The target is a DUF4399 domain-containing protein.

Target sequence: MLSNLRNTLLKCTAAVLLCTTYGQAIALEPSKAATNAEVFFIEPKNGAEITGPVTIKFGIKNMTVIPAGVQHPYSGHHHLLIDVDKLPDLKSPIPADANHRHFGKGQTEATLELEPGEHTLQLLLGDHFHIPHDKPVLSEKITITVKAKPAAAAK

Starting nanobody, numbered sequentially along the chain: QVQLQESGGGLVQPGSSLRLSCAASGFDFKWYNMAWVRQAPGKGPEWVSSIDGADGLAWYATSVKGRFSISRDNPSKTLYLQMNSLRPEDSAVYYCARSLTFSSLSGIDYRGQGTQVTVSS

Folding the sequences together gives this model.
């Protein structure tokens, strides 16, 4: 009788711990992208050669640019992937680092300092939690060449 | 090399305030999220707060929301934690941390040596 009670308590305790661990996670529905949603580079163009700072202008169709942290249907903010070969996990928040830069105030352009050389650029829209939409709104990857200003370049 | 140096800890009475600072170097500070993590004796690390580098949005653990305020100054590469209405359960070593994500320990890739906060009557 006592052994059955202890075994029941152990099962309940273990089940409660496992259920509490997994049961506290709330599955979030992915934010929806509009049909034919697009992001693209207005500037620069694929193959551009740029001396000095790089000006990037972000284009968007069928989605609205709004600040991060604001939830609204068919909306998001731009993330710029710089020299990223493999896309991040599209079910998790997009990383924030030197190669994954986001523009959470709703910016549609930026000027960046990039090291001289070849760089790849790609746009990915993030929702209010910096998570890609259900159908990721992703641009083609472009390649640019950055040249140092003449006084700084020694190759 | 990534370096993070905390300061501003101390011994205070319950209800007091403290402001922690963290000097960062060795990386392009503004493009990274930053976090505060704390660890009390005999306990695992606990995420306290995070702040986005690009847009300044901040997140807080339920245990500190409304009492703590995270901020950053990107030009000076400095992270802050204003801690108000301190309680004995806030006693811990507080670590400045660099994070690749938000609101979790799992994205932290670097942390400092920590600064001790002790709240005792």
């Amino acid at each position: 009788m006592l052994s059955n009670l202890r075994n029941t308590l152990l099962k309940c305790t273990a089940a409660v711990l496992l259920c509490t661990t997994y049961g506290q996670a709330i599955a979030l529905e992915p934010s929806k992208a509009a049909t034919n949603a697009e992001v693209f580079f207005i500037e620069p163009k694929n193959g551009a050669e740029i001396t000095g700072p790089v000006t990037i202008k972000f284009g968007i169709k069928n989605m609205t640019v709004i600040p991060a942290g604001v939830q609204h249907p068919y909306s998001g903010h731009h993330h710029l992937l710089i020299d990223v070969d493999k896309l991040p996990d599209l079910k998790s928040p997009i990383p924030a680092d030197a190669n994954h830069r986001h523009f959470g105030k709703g910016q549609t352009e930026a000027t960046l300092e990039l090291e001289p050389g070849e760089h790849t650029l790609q746009l990915l829209l993030g929702d209010h939690f910096h998570i890609p939409h259900d159908k990721p709104v992703l641009s083609e990857k472009i390649t640019i060449t950055v040249k140092a200003k003449p006084a700084a370049a020694a190759k | 090399q990534v370096q993070l140096q905390e300061s501003g800890g101390g011994l205070v009475q319950p209800g007091s305030s403290l402001r922690l600072s963290c000097a960062a170097s060795g990386f392009d500070f503004k493009w990274y999220n930053m976090a505060w993590v704390r660890q009390a004796p005999g306990k695992g690390p606990e995420w306290v707060s995070s702040i986005d580098g690009a847009d300044g949005l901040a997140w807080y653990a339920t245990s500190v929301k409304g009492r703590f305020s995270i901020s950053r100054d990107n030009p000076s590469k400095t992270l802050y934690l204003q801690m108000n209405s301190l309680r004995p359960e806030d006693s811990a070593v507080y670590y400045c941390a660099r994070s690749l994500t938000f609101s979790s320990l799992s994205g932290i890739d670097y942390r400092g040596q920590g600064t001790q906060v002790t709240v005792s009557s």

All structures and binding outcomes described here are predicted by computation, not measured.

## Design 1: W31→E + D52→H

The binder swaps W31→E + D52→H send computed binding sharply down, so the starting nanobody remains the incumbent, the best design so far. Its W31 packs against target R101 and L112 and shares a backbone hydrogen bond with target D97, while its D52 hydrogen-bonds to target H102. The variant has no reliable pose, and the effects of the two swaps cannot be separated.

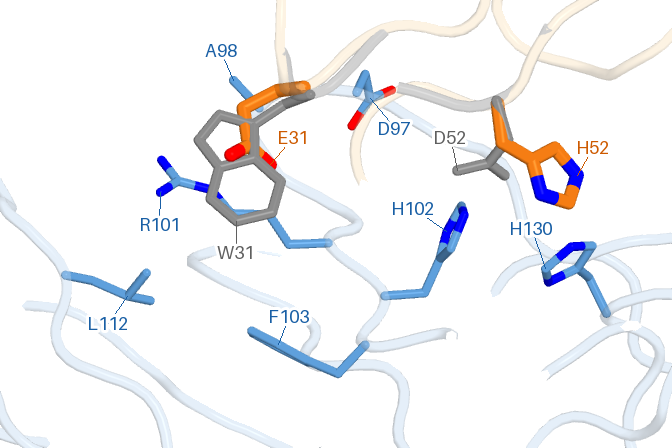
W31→E + D52→H laid onto the earlier pose near target R101, H102 and L112, with old side chains gray, new ones orange and target residues blue. Here and below, any dashes link polar atoms that lie close in one sampled model; some don't hold up in repeat predictions, and the text doesn't count them.

## Design 2: Y32→W + A54→H

With Y32→W + A54→H, predicted affinity falls far below the incumbent's. Binder Y32 originally rests on target D97, and binder A54 on target H102. Both replacements are larger and may crowd these sites, but the variant cannot be placed with confidence, and either swap could be responsible.

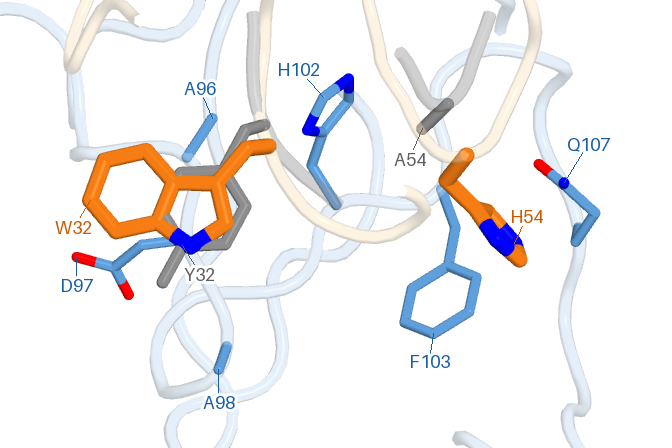
Y32→W + A54→H beside target D97, A98, H102 and F103.

## Design 3: W31→F

On its own, W31→F is predicted to diminish binding greatly and is set aside. Phenylalanine is still aromatic, but its ring is smaller than the indole that lies against target R101 and L112. No dependable pose emerges, so the need for that broader surface is an inference.

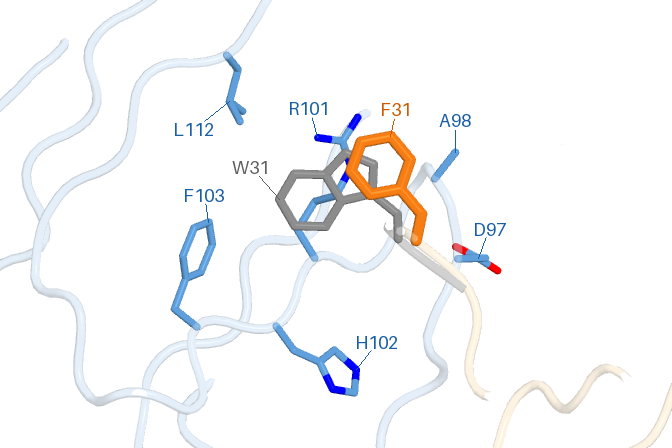
W31→F with target D97, R101 and L112.

## Design 4: A54→L

Computed binding goes down with A54→L, and the incumbent stands. Alanine meets target H102 with only a methyl group. A branched, hydrophobic leucine may suit this spot poorly, although the modelled complex is too uncertain to show how.

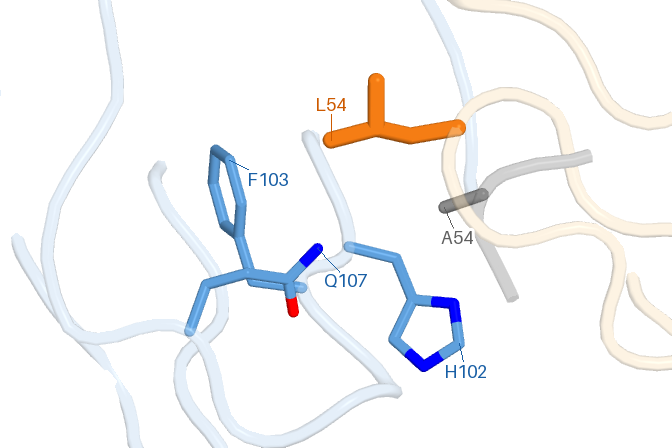
A54→L near target H102, F103 and Q107.

## Design 5: N33→A

After N33→A, predicted affinity falls steeply, so asparagine stays. Binder N33 only grazes target A96, and the alanine variant has no trustworthy pose. The contacts do not explain so large a loss; the asparagine might instead help shape the binder's first loop, CDR1.

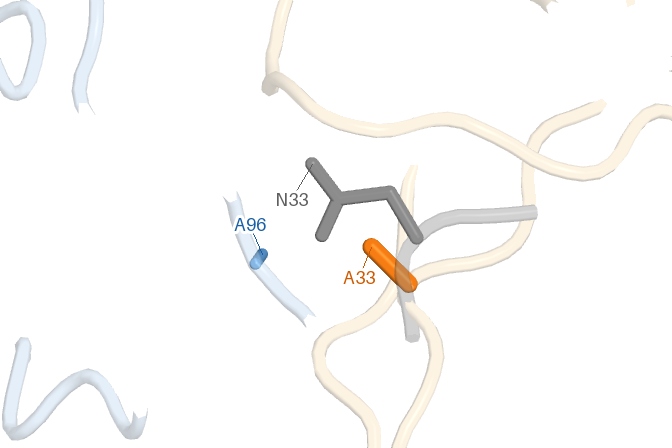
N33→A next to target A96.

## Design 6: L57→W

The swap L57→W takes computed binding far down and is not kept. In the binder's CDR2 loop, L57 sits against target A68. Tryptophan may be too bulky for that space, though the variant yields no convincing placement to inspect.

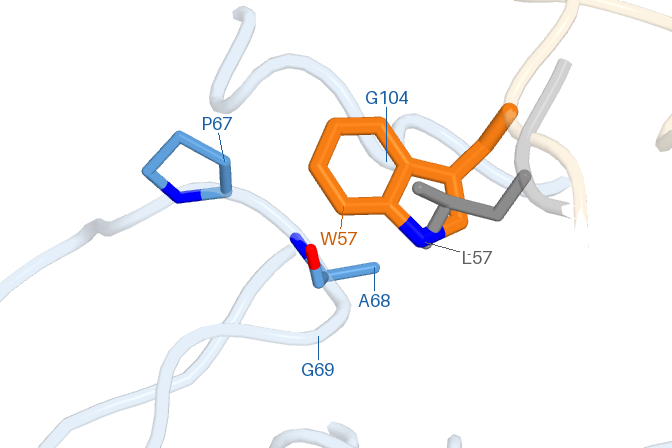
L57→W near target P67, A68 and G69.

## Design 7: A54→D

Predicted affinity rises with A54→D, and this design becomes the incumbent. Alanine touched only target H102. In a shifted pose, aspartate packs against target H102 and F103 and hydrogen-bonds to Q107 and the backbone of G104. A short carboxylate can accept hydrogen bonds that neither alanine nor leucine can, which probably accounts for the gain.

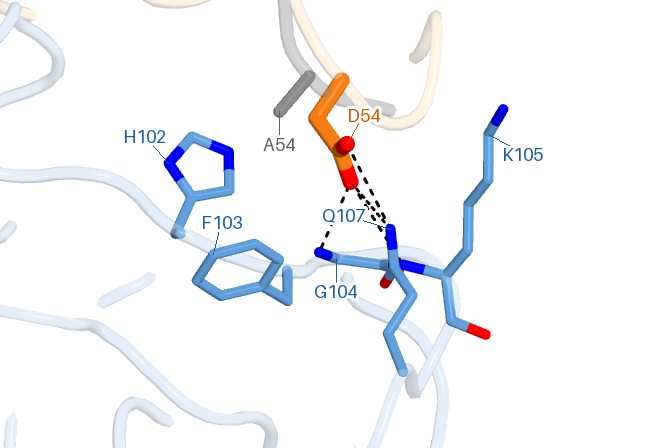
A54→D among target H102, F103, G104 and Q107.

## Design 8: L100→K

In CDR3, L100→K is predicted to boost binding and is carried forward. Like leucine, lysine makes a backbone hydrogen bond with target A96 and lies against target D97. Its positive tip also forms a salt bridge with that aspartate, the likely source of the improvement.

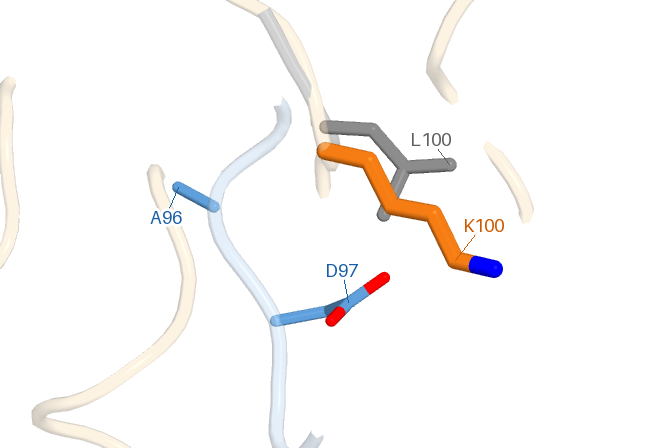
L100→K beside target A96 and D97.

## Design 9: F102→L

With F102→L, computed binding is essentially unchanged, and the incumbent keeps phenylalanine. The ring packs against target P93 and H130, whereas leucine just brushes H130. Losing this packing costs little, which suggests that it contributes little here.

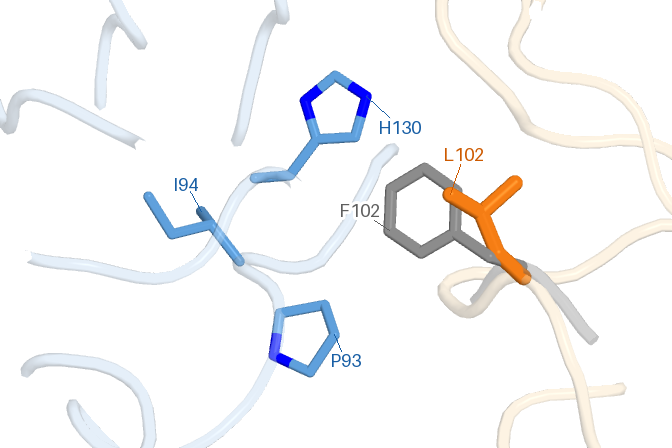
F102→L with target P93, I94 and H130.

## Design 10: S104→G

Computed binding goes up with S104→G, giving a new incumbent. Neither serine nor glycine at this binder position keeps steady contact with the target. Elsewhere, binder F102 gains packing against target H102, while binder D55 loses its contact with target A68. Glycine allows more backbone conformations and may let CDR3 settle differently, but the contacts offer no direct explanation.

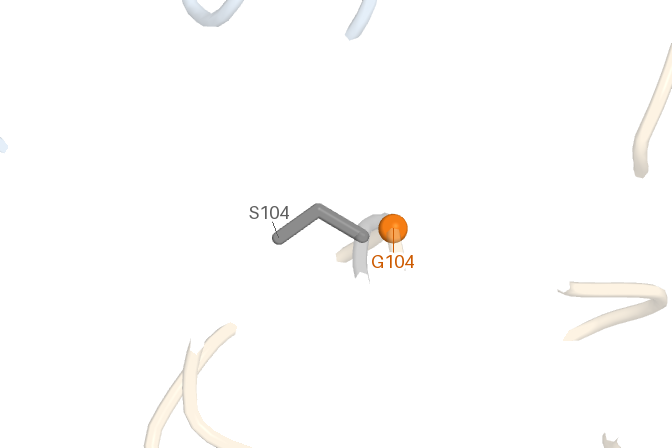
S104→G, with the old binder laid onto the new pose.

## Design 11: W31→F

When W31→F is made in the present incumbent, predicted affinity falls, and tryptophan is retained. The backbone hydrogen bond to target D97 and the packing against R101 survive. However, phenylalanine loses target F103 and L112 while picking up A98. This supports the idea that the larger indole is needed to reach the hydrophobic part of the patch.

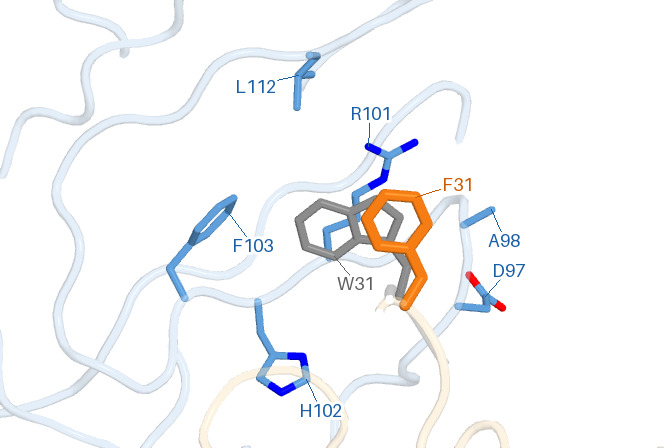
W31→F among target A98, R101, F103 and L112.

## Design 12: K100→A + F102→N

Together, K100→A + F102→N are predicted to boost binding, and both enter the incumbent. Binder A100 gives up the packing and salt bridge with target D97 but keeps the backbone bond to A96. Binder N102 still touches target P93, and trades ring packing against H102 and H130 for hydrogen bonds to H130 and the backbone of F129.

The pose also moves. Binder N33 now packs against target A96, binder D52 meets target H130, and binder D54 bonds to the backbone of target K105, while binder L57 leaves target A68. The new polar contacts may outweigh the lost salt bridge, but neither swap can be credited alone.

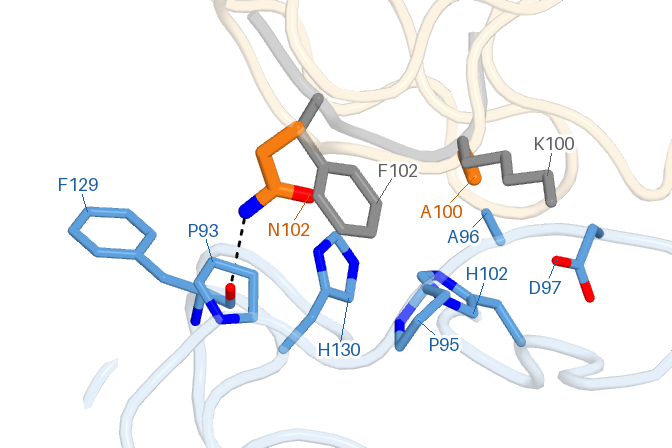
K100→A + F102→N near target P93, A96, D97, F129 and H130.

## Design 13: A100→I

Predicted affinity holds about level with A100→I, so alanine stays. Both residues make the same backbone hydrogen bond with target A96, and isoleucine adds no contact. Extra hydrophobic bulk appears to be tolerated here without being useful.

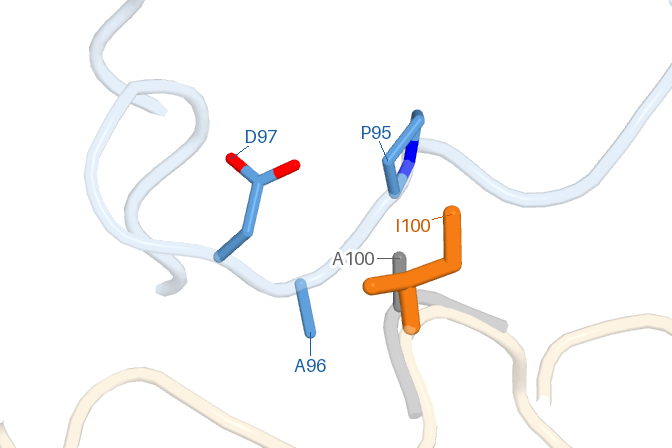
A100→I beside target P95, A96 and D97.

## Design 14: D54→Q

The swap D54→Q is predicted to diminish binding and is dropped. Glutamine keeps the packing against target H102 but loses F103 and the hydrogen bonds to G104, K105 and Q107. Binder L57 regains target A68, yet binder D52 and L57 stop packing against target H130, as does binder N33 against target A96. A longer, neutral amide seems a poor substitute for the compact carboxylate.

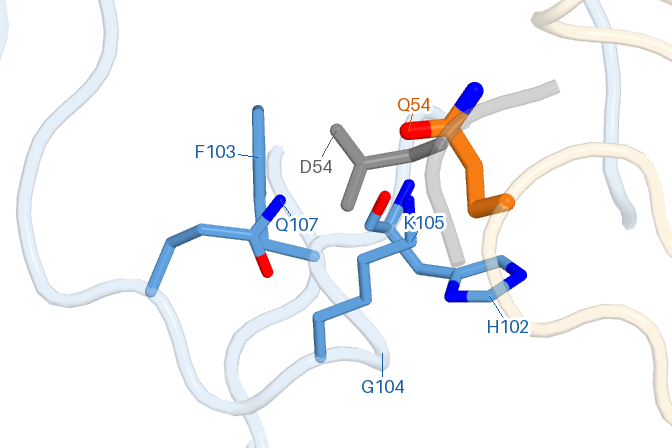
D54→Q with target H102, G104, K105 and Q107.

## Design 15: Y32→R

With Y32→R, computed binding goes down sharply, leaving the incumbent in place. Binder Y32 lies against target D97 and A98. Arginine could in principle pair with that aspartate, but no credible pose results. The tyrosine ring may provide a fit that opposite charge alone cannot.

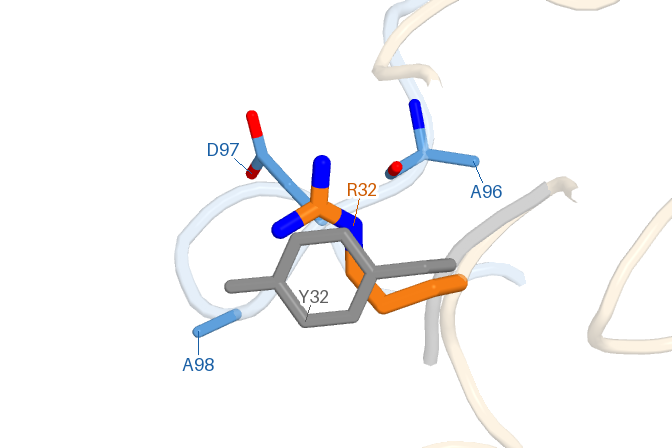
Y32→R laid onto the earlier pose, near target A96, D97 and A98.

## Design 16: D54→E

Predicted affinity falls with D54→E, and aspartate remains. Glutamate preserves the packing against target H102 and F103 and the bonds to G104 and Q107, but it packs against K105 instead of bonding to its backbone. Around target H130, binder D52 exchanges packing for a hydrogen bond, while binder L57 loses its packing and binder N102 its bond. Since the charge is the same, the extra methylene is the probable cause.

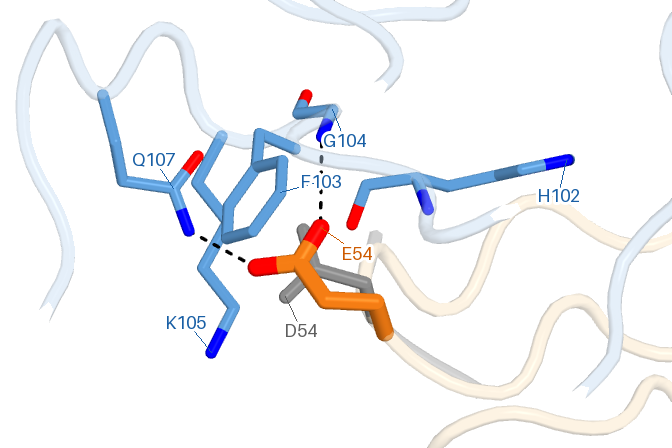
D54→E among target H102, F103, G104, K105 and Q107.

## What the target favors

The best design overall is design 12, which differs from the start by A54→D + L100→A + F102→N + S104→G. Its predicted affinity is far higher than the starting nanobody's, and its interface is modelled with confidence.

Final sequence: QVQLQESGGGLVQPGSSLRLSCAASGFDFKWYNMAWVRQAPGKGPEWVSSIDGDDGLAWYATSVKGRFSISRDNPSKTLYLQMNSLRPEDSAVYYCARSATNSGLSGIDYRGQGTQVTVSS

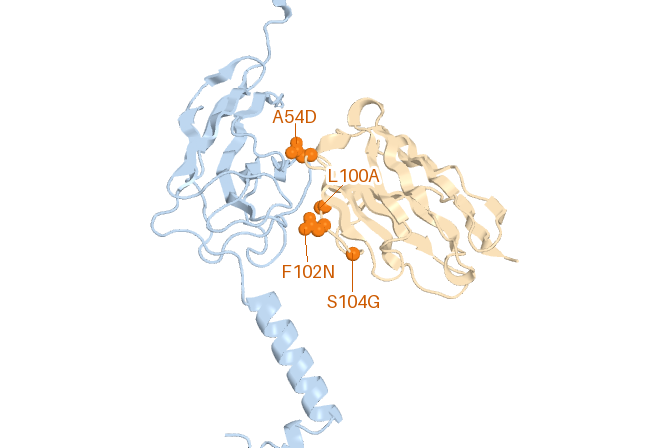
The final complex, with the target pale blue, the binder pale orange and the side chains that differ from the start as orange spheres.

The predictions favor an aromatic CDR1, with W31 spanning target R101, F103 and L112 and Y32 against target D97 and A98, accompanied by N33 beside target A96. In CDR2 they favor a short acidic side chain at 54, bonding to target Q107 and the backbone of G104 and K105. Alongside it, binder D52 and D55 bond to target H102 and H130 respectively, and binder W59 rests on target F129, though none of these is tested alone.

In CDR3, position 100 holds target A96 through its backbone and accepts varied side chains. Alanine there is favored in combination with N102, which bonds to target F129 and H130, and glycine is preferred to serine at binder position 104. The predictions argue against shrinking binder W31 or N33, putting arginine at 32, enlarging L57 to tryptophan, or placing a side chain longer or more hydrophobic than aspartate at 54.